The surface covered by this antibody Fv is mostly loops. The target, a putative bacterial pterin-4-alpha-carbinolamine dehydratase, offers stretches of exposed backbone, several acidic side chains and a neighbouring patch of strands bearing histidine and phenylalanine rings.

Target sequence: MEPSGRAHIQPGRDTMTHPEPLAERHCSPCHGETPLATDSERQQWLAELQDWSIGGDHHLVRKFGFPDFLLALAHVQQIGELAEQLGHHPDLSLGWGRVEVKIFTHAVDGLTELDFILAARIDQLSGSK

Starting design: VH: EVQLVESGGGLVQPKGSLKLSCAASGFTFSDYSMNWVRQAPGKGLEWVARIDSETYLYVTYYADSVKDRFTISRDDSQSMLYLQMNNLKTEDTAMYYCVRNRFRYWGQGTSVTVSS VL: DIQMTQSPASLSASVGETVTITCRASGNVGPYLAWFQQKQGKSPQLLVYNVKDLKDGVPSRFSGSGSGTQYSLKINSLQPEDFGSYYCQHYDGGIYTFGGGTKLEIK

The predicted pose of the binder on its target:
Amino acid sequence: MEPSGRAHIQPGRDTMTHPEPLAERHCSPCHGETPLATDSERQQWLAELQDWSIGGDHHLVRKFGFPDFLLALAHVQQIGELAEQLGHHPDLSLGWGRVEVKIFTHAVDGLTELDFILAARIDQLSGSK
Amino acid sequence: EVQLVESGGGLVQPKGSLKLSCAASGFTFSDYSMNWVRQAPGKGLEWVARIDSETYLYVTYYADSVKDRFTISRDDSQSMLYLQMNNLKTEDTAMYYCVRNRFRYWGQGTSVTVSS
Amino acid sequence: DIQMTQSPASLSASVGETVTITCRASGNVGPYLAWFQQKQGKSPQLLVYNVKDLKDGVPSRFSGSGSGTQYSLKINSLQPEDFGSYYCQHYDGGIYTFGGGTKLEIK
């Protein structure tokens, strides 16, 4: 409820009634139906993420590089743990020194807040920095 | 600019076949699920078929009215969407639209008439 | 498989009037409902998604509402460019279903 910088709020950064940053939001397995992210929400939330892009107007995608296979595998395992905690799961591609992560919500055939929350939490992992 | 241009419509006899094409440009075609939607003359819209992107294994979906007669396919290297229509019936007479996922971009349509 | 029934099938109204078009579903559709506009001789255009969220560029005189099995599109202060046909759409499990449509004509 804290408006800040009202006269000078940047587009896509309206924080008049500020929700928590994406990575801090909680959605213990949602019991309600989650709607599609709106046009403005997608723009705003994508700006909070690191190196993610939207593919096909449908999913988030980010690629990670590592020196070897075992470091890439460890990153995949960390992502899997976050996904289980959030109750929302990405598609993962693992190869030597690389991980590709894709996230969308099947129920809406597109992007929801949960997809962006998962992406933001992935950004907080040490292997994502 | 996103463009979707359908072609291949025409007059065909019942039980005949026809293949529709949609040329896509202005976006990375291989990233998108694609749809066909049809509209019979003076009638409403009817979704016909969908094909997912390669990322989602090209899974296909069909309306019950066309299942086992129509086949949706794509060629990502040419940015083309197709609809093979077999065993055509008079009720398949319609304008056929190529539609990108999320339904924000529609082609102009191509007309199919199934008549003796 | 959820069936979508729109009413009325046709509607006559004057510029400046407010109209409401309804869409009834045979089962709960949740937030997975959209509205499309089709002007005579043109391809359909998305207006509303998530029941109530306007696509960018759609005038605020359009509004969507509803829950469960009943949904509405309201058009305040009709403009000449609003006449045409309107369709609701539902998505479930890879399948899209359109309502039968409502033709909005100038009185």
């Amino acid at each position: 409820m804290e408006p800040s910088g009202r006269a000078h709020i940047q587009p896509g950064r309206d924080t008049m009634t500020h929700p928590e940053p994406l990575a801090e939001r909680h959605c213990s397995p949602c019991h309600g139906e989650t709607p599609l992210a709106t046009d403005s929400e997608r723009q705003q939330w994508l700006a909070e993420l690191q190196d993610w892009s939207i593919g096909g107007d449908h999913h988030l995608v980010r690629k990670f590089g590592f020196p070897d296979f075992l470091l890439a595998l460890a990153h995949v395992q960390q992502i899997g743990e976050l996904a289980e905690q959030l109750g929302h799961h990405p598609d993962l591609s693992l190869g030597w020194g690389r991980v590709e992560v894709k996230i969308f919500t099947h129920a809406v055939d597109g992007l929801t807040e949960l997809d962006f929350i998962l992406a933001a939490r992935i950004d907080q992992l040490s292997g994502s920095k | 600019e996103v463009q979707l241009v359908e072609s291949g419509g025409g007059l065909v006899q019942p039980k005949g076949s026809l293949k529709l094409s949609c040329a896509a440009s202005g976006f990375t075609f291989s990233d998108y699920s694609m749809n066909w939607v049809r509209q019979a003359p003076g009638k409403g819209l009817e979704w016909v078929a969908r094909i997912d992107s390669e990322t989602y294994l090209y899974v296909t979906y069909y309306a019950d009215s066309v299942k086992d007669r129509f086949t949706i396919s794509r060629d990502d290297s040419q940015s083309m969407l197709y609809l093979q229509m077999n065993n055509l019936k008079t009720e398949d007479t319609a304008m056929y639209y190529c539609v990108r996922n999320r339904f924000r971009y529609w082609g102009q349509g191509t007309s199919v008439t199934v008549s003796s | 498989d959820i069936q979508m029934t729109q009413s009325p099938a046709s509607l006559s109204a004057s510029v400046g009037e407010t109209v409401t078009i309804t869409c009834r579903a045979s089962g709960n559709v949740g937030p997975y409902l959209a509205w499309f506009q089709q002007k005579q001789g043109k391809s359909p255009q998305l207006l509303v998604y998530n029941v109530k969220d306007l696509k960018d560029g759609v005038p605020s005189r359009f509004s969507g509402s509803g829950s469960g099995t009943q949904y509405s599109l309201k058009i305040n202060s009709l403009q000449p460019e609003d006449f045409g046909s309107y369709y609701c759409q539902h998505y479930d499990g890879g399948i899209y279903t359109f309502g039968g449509g409502t033709k909005l004509e100038i009185k």

Binder residues are marked HC (heavy chain) or LC (light chain), and unmarked residues belong to the target. Numbering runs sequentially along each chain rather than following an antibody scheme. All structures and outcomes here are computed, not measured, so real binding may differ. Each trial is compared with the baseline, the best design so far.

What does LC Y49F + N50Y + D53K do? LC Tyr49 and LC Asn50 hydrogen-bond to the backbone of Asp39 and Leu36 respectively, while LC Asp53 rests against Thr38.

Result: The modelled interaction gets much weaker, and no reliable binding arrangement emerges. Phenylalanine lacks tyrosine's hydroxyl, and tyrosine is far bulkier than asparagine, so lost backbone bonds and crowding are both plausible causes.

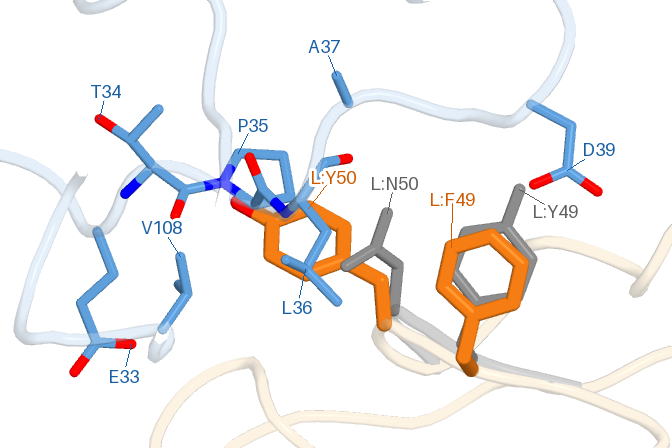
LC Y49F + N50Y overlaid on the baseline pose near Leu36 and Asp39, with old side chains gray, new ones orange and target residues blue. Only one of the repeated predictions is pictured each time, with dashes for its possible hydrogen bonds; the description keeps to bonds found in a majority of the models.

How does a larger ring fare in LC Y32W? LC Tyr32, in CDR-L1, lies against Ala107 and Val108.

Result: The replacement is predicted to be neutral, and the baseline stays. Tryptophan keeps the contact with Val108 but not Ala107, so its extra surface seems to add little.

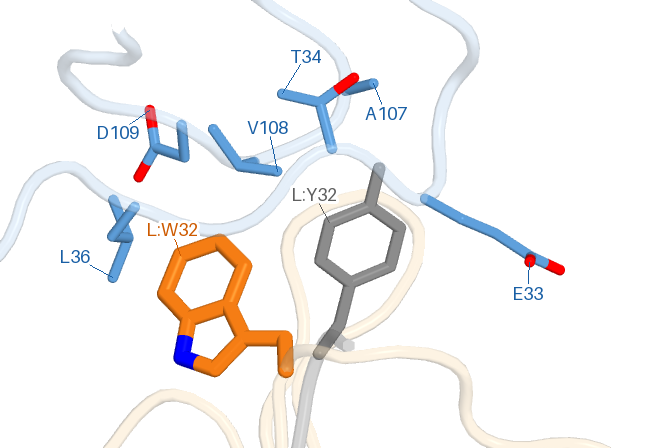
LC Y32W beside Ala107 and Val108.

What happens when LC D92G removes a side chain from CDR-L3? LC Asp92 has no consistent contact with the target.

Result: The modelled interaction gets stronger, and this becomes the baseline. The glycine only grazes Ala107, but LC Tyr32 gains packing and a backbone hydrogen bond at Thr34, while LC Tyr91 lets go of Val108 and Asp109. Glycine's small size and flexibility may let the neighbouring loops settle differently.

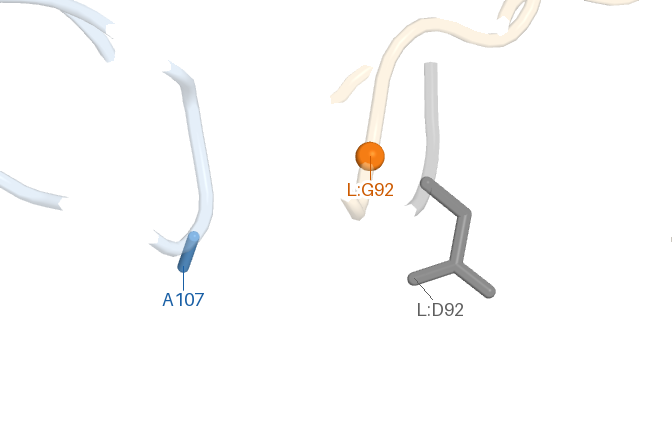
LC D92G next to Ala107.

What about HC N101G + R104K with LC Y32H? HC Asn101 bonds to the backbone of Gly56 and Asp57, HC Arg104 forms a salt bridge with Asp39, and LC Tyr32 touches Glu33, Thr34 and Val108.

Result: The combination is predicted to be deleterious. Glycine gives up the backbone bonds, lysine pairs with Asp57 instead of Asp39, and histidine keeps most of the tyrosine's contacts. The lost bonds are a reasonable suspect, though this trial cannot separate the effects.

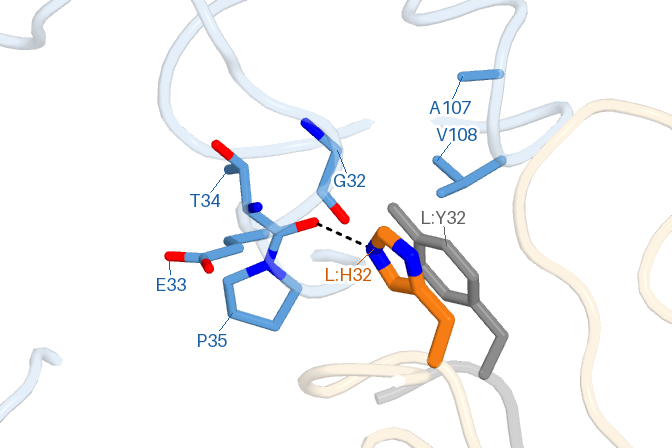
LC Y32H among Glu33, Thr34 and Val108.

How does HC D31T + T55S + R104K compare? HC Asp31 just brushes Gly56, HC Thr55 leans on Lys102, and HC Arg104 pairs with Asp39 close to the like-charged Arg42.

Result: This set is predicted to be beneficial and is carried forward. Threonine sits against Gly55 and hydrogen-bonds to the Gly56 backbone, the serine's backbone bonds to Lys102, and lysine bridges both Asp39 and Asp57. A better polar fit probably helps, but the credit belongs to the group.

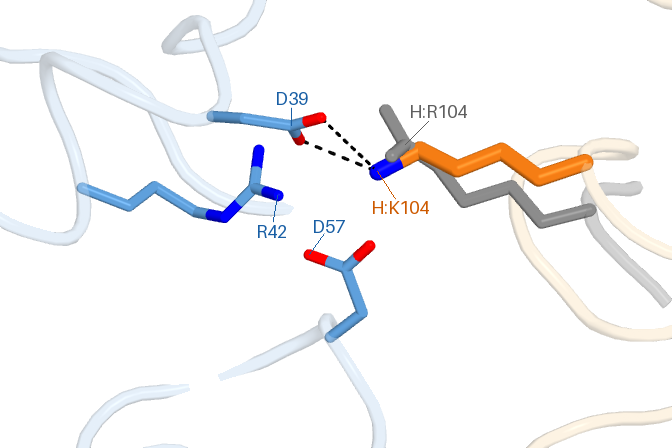
HC R104K with Asp39, Arg42 and Asp57.

What follows from LC P31V? LC Pro31 rests on Glu33 and Pro35.

Result: The modelled interaction hardly changes, so proline stays. Valine touches only Pro35, and LC Tyr32 loses a bond to the Gly32 backbone. Either compact nonpolar side chain appears adequate.

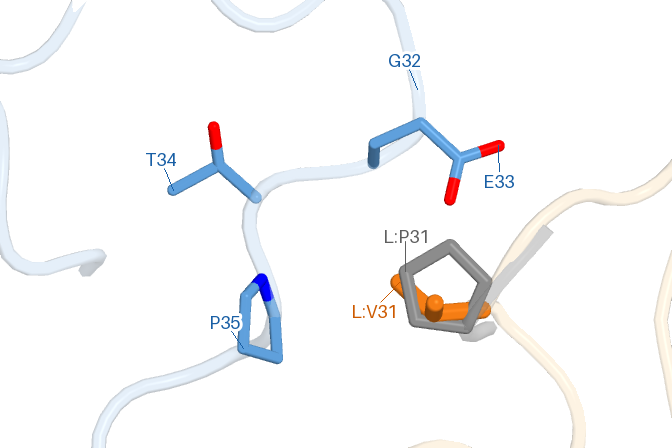
LC P31V near Glu33 and Pro35.

What if HC Y56N swaps a ring for an amide? HC Tyr56, in CDR-H2, covers His58, His59 and Phe104 on the target's strands.

Result: The modelled interaction weakens. Asparagine hydrogen-bonds to His58 and Lys102, but the ring packing disappears. Exposed hydrogen bonds compete with water and probably cannot repay that loss.

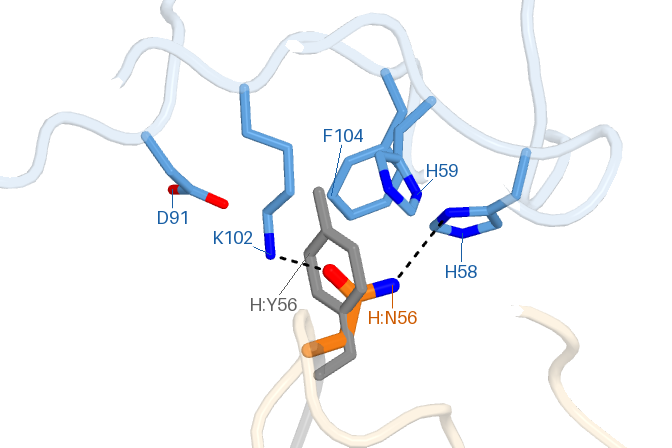
HC Y56N facing His58, His59, Lys102 and Phe104.

How does the design respond to HC S55Y with LC P31H + D53W? HC Ser55 bonds to Lys102 through its backbone, LC Pro31 meets Glu33 and Pro35, and LC Asp53 touches Thr38.

Result: The prediction is strongly deleterious, with no dependable placement on the target. Each replacement adds bulk at an existing contact, so crowding is plausible at any of them.

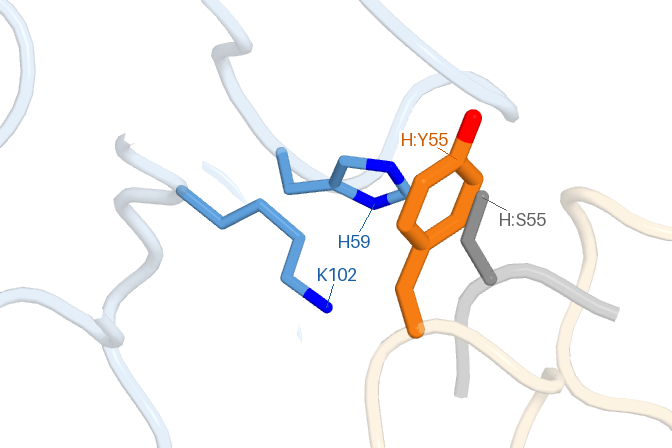
HC S55Y beside His59 and Lys102.

What does LC N50Y do alone? LC Asn50, in CDR-L2, fits against Pro35 and Leu36 and bonds to the latter's backbone.

Result: The modelled interaction gets far weaker, and the binding position becomes uncertain. A large ring probably cannot match the short amide's close approach to the backbone. This replacement could account for the first trial's outcome, though that does not clear its companions.

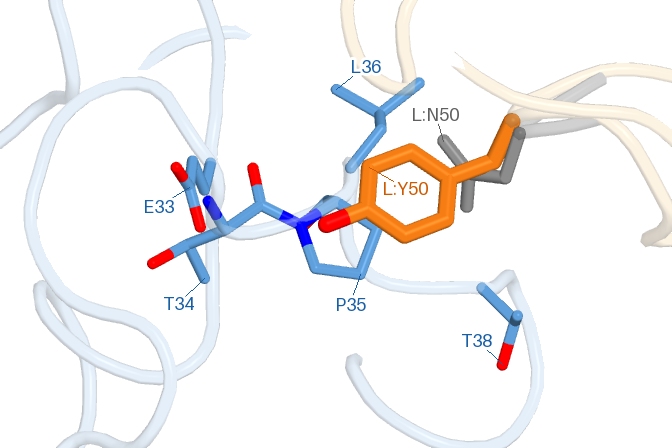
LC N50Y overlaid on the baseline pose near Pro35 and Leu36.

What comes of adding a branched side chain with LC G92I? LC Gly92 makes only glancing contact with Ala107.

Result: Isoleucine is predicted to be deleterious. It finds no lasting partner, and elsewhere some packing is gained while bonds to the backbone of Gly32 and Asp57 are lost. Glycine outperforms both an acidic and a nonpolar residue here, suggesting that size or flexibility matters.

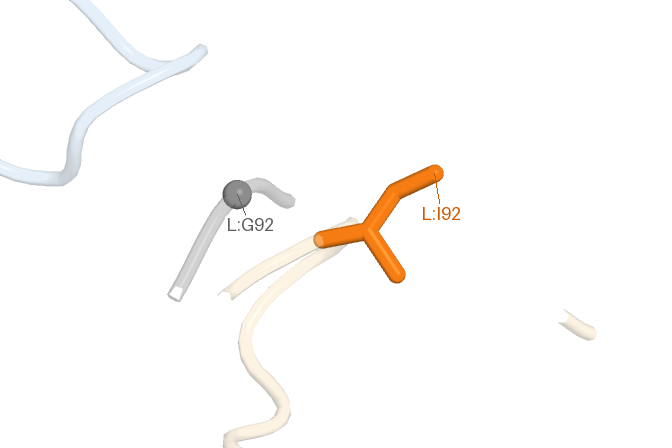
LC G92I, with the baseline binder overlaid on the new pose.

Where does HC T31E + Y32N + Y56F lead? HC Thr31 engages Gly55 and Gly56, HC Tyr32 lies on Gly56, and HC Tyr56 covers the ring patch.

Result: A much weaker modelled interaction follows. The new residues keep most of the old contacts, although HC Asn101 and HC Arg102 both lose touch with Asp57. The contacts do not readily explain so large a drop.

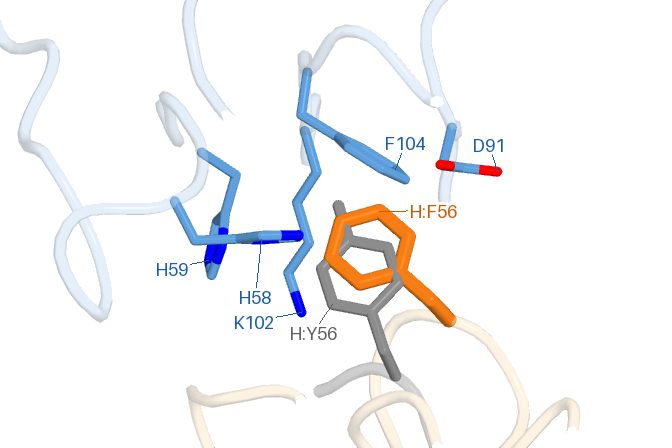
HC Y56F with His58, His59 and Phe104.

What is the effect of HC D52F with LC N50S + G93F? HC Asp52 sits near the like-charged Asp109, LC Asn50 holds the Leu36 backbone, and LC Gly93 bonds backbone to backbone with Ala107.

Result: Together they are predicted to be highly deleterious, leaving no trustworthy pose. Serine may be too short to reach Leu36, or either new ring may crowd the loop carrying Ala107 and Asp109.

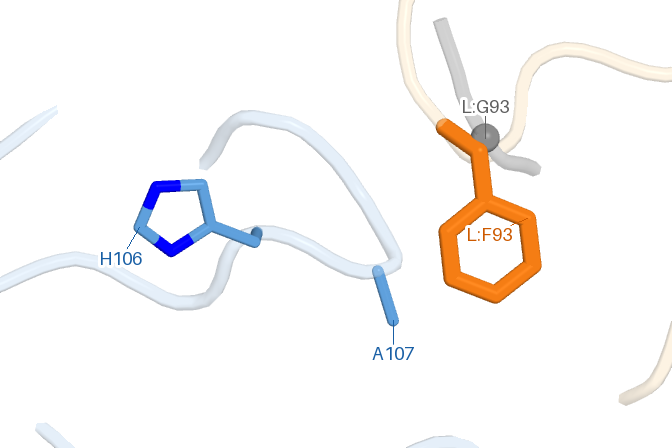
LC G93F overlaid on the baseline pose beside His106 and Ala107.

And HC D52N + Y56I with LC N50M? HC Asp52 neighbours Asp109, HC Tyr56 contacts His58, His59 and Phe104, and LC Asn50 bonds to Leu36.

Result: The modelled interaction weakens sharply, and the complex cannot be placed reliably. Any relief from removing a repulsive charge is probably outweighed by losing the aromatic ring, the backbone-binding amide or both.

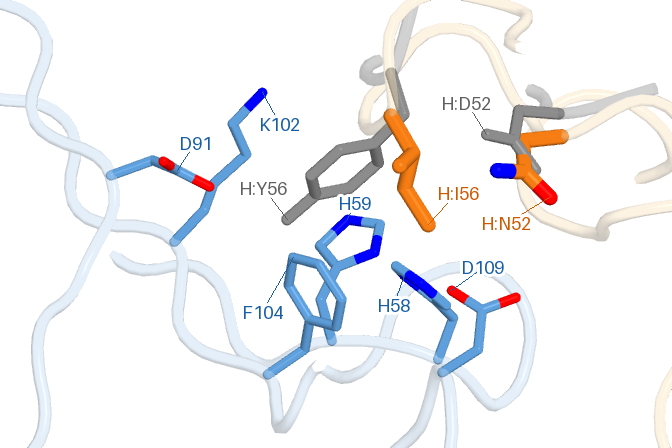
HC D52N + Y56I overlaid on the baseline pose with His58, Phe104 and Asp109.

How does HC K104H with LC Y49H + G93L turn out? HC Lys104 bridges Asp39 and Asp57, the framework residue LC Tyr49 bonds to the Asp39 backbone, and LC Gly93 bonds to Ala107.

Result: This trial is predicted to be severely deleterious and yields no convincing pose. Histidine is mostly uncharged and shorter than lysine or tyrosine, so it may miss their partners, while leucine could obstruct a close backbone approach.

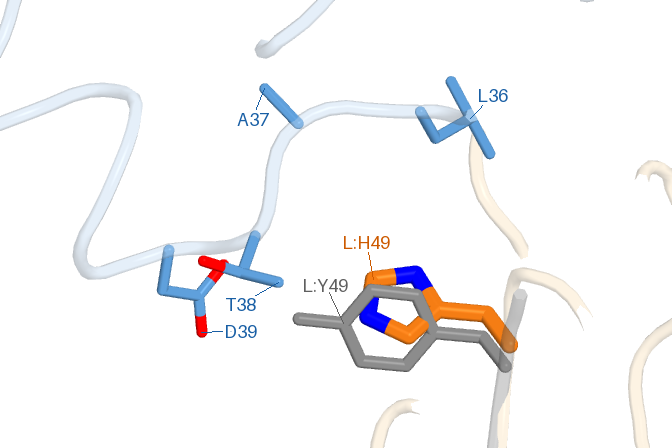
LC Y49H near Leu36, Thr38 and Asp39.

What changes with HC R102K? HC Arg102, in CDR-H3, lies against Leu36 and Asp57 and bonds to the Val108 backbone.

Result: The predicted effect is neutral, and arginine is retained. Lysine keeps the packing and bonds instead to the backbone of Asp57 and Asp109, so either long, positive side chain seems to serve.

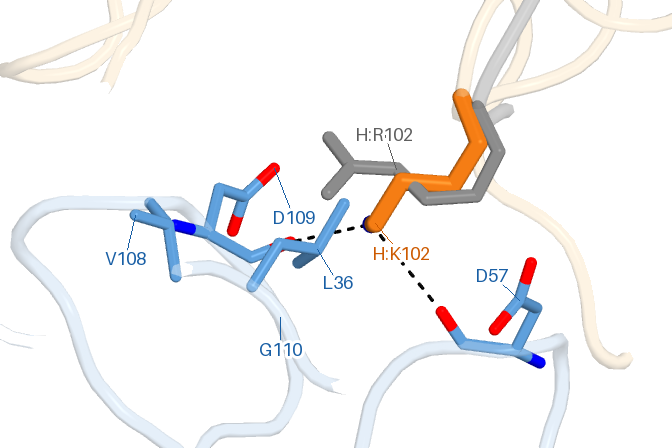
HC R102K among Leu36, Asp57, Val108 and Asp109.

What does a new charge do in HC F29D? HC Phe29, in CDR-H1, makes no sustained contact with the target.

Result: The modelled interaction gets weaker. Aspartate bonds to His59 and forms a salt bridge with Lys102, but the binder shifts, breaking the salt bridge from HC Arg50 to Asp109 and a bond from HC Thr31 to Gly56. Phenylalanine here commonly supports the loop from within, which may explain the shift.

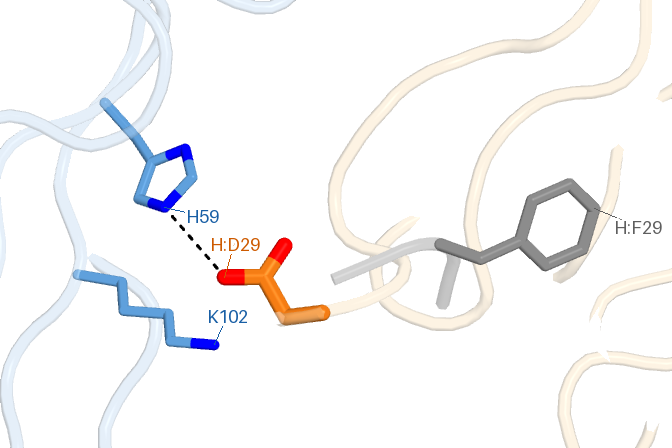
HC F29D near His59 and Lys102, with the baseline binder overlaid on the new pose.

The best design carries LC D92G and HC D31T + T55S + R104K. Its modelled interaction is far stronger than the starting design's, although confidence in the predicted interface is only moderate.

Final design: VH: EVQLVESGGGLVQPKGSLKLSCAASGFTFSTYSMNWVRQAPGKGLEWVARIDSESYLYVTYYADSVKDRFTISRDDSQSMLYLQMNNLKTEDTAMYYCVRNRFKYWGQGTSVTVSS VL: DIQMTQSPASLSASVGETVTITCRASGNVGPYLAWFQQKQGKSPQLLVYNVKDLKDGVPSRFSGSGSGTQYSLKINSLQPEDFGSYYCQHYGGGIYTFGGGTKLEIK

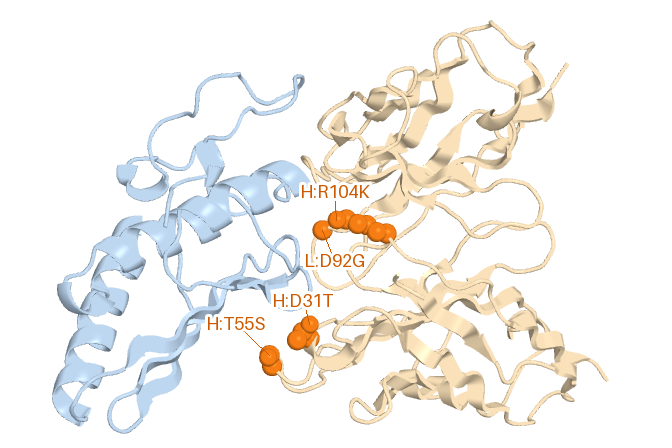
The final complex, with the target pale blue, the binder pale orange and side chains that differ from the start as orange spheres.

Against this target, the predictions favor a binder that hydrogen-bonds to exposed loop backbone. The clearest case is the short amide of LC Asn50 at Leu36, accompanied by LC Tyr49 at Asp39, and HC Thr31 and HC Asn101 at Gly56. They also favor an aromatic ring at HC 56 over His58, His59 and Phe104, and glycine at LC 92. Long, positive side chains face the target's acids, with HC Lys104 between Asp39 and Asp57 and HC Arg50 at Asp109, though neither was tested alone.

Similar residues are tolerated at LC 31, LC 32 and HC 102 without predicted gain. The predictions argue against bulk at LC 50, trading the HC 56 ring for a small polar group and putting an acid at HC 29. Large side chains at HC 55, LC 53 and LC 93 also look risky, but that evidence comes only from combined replacements.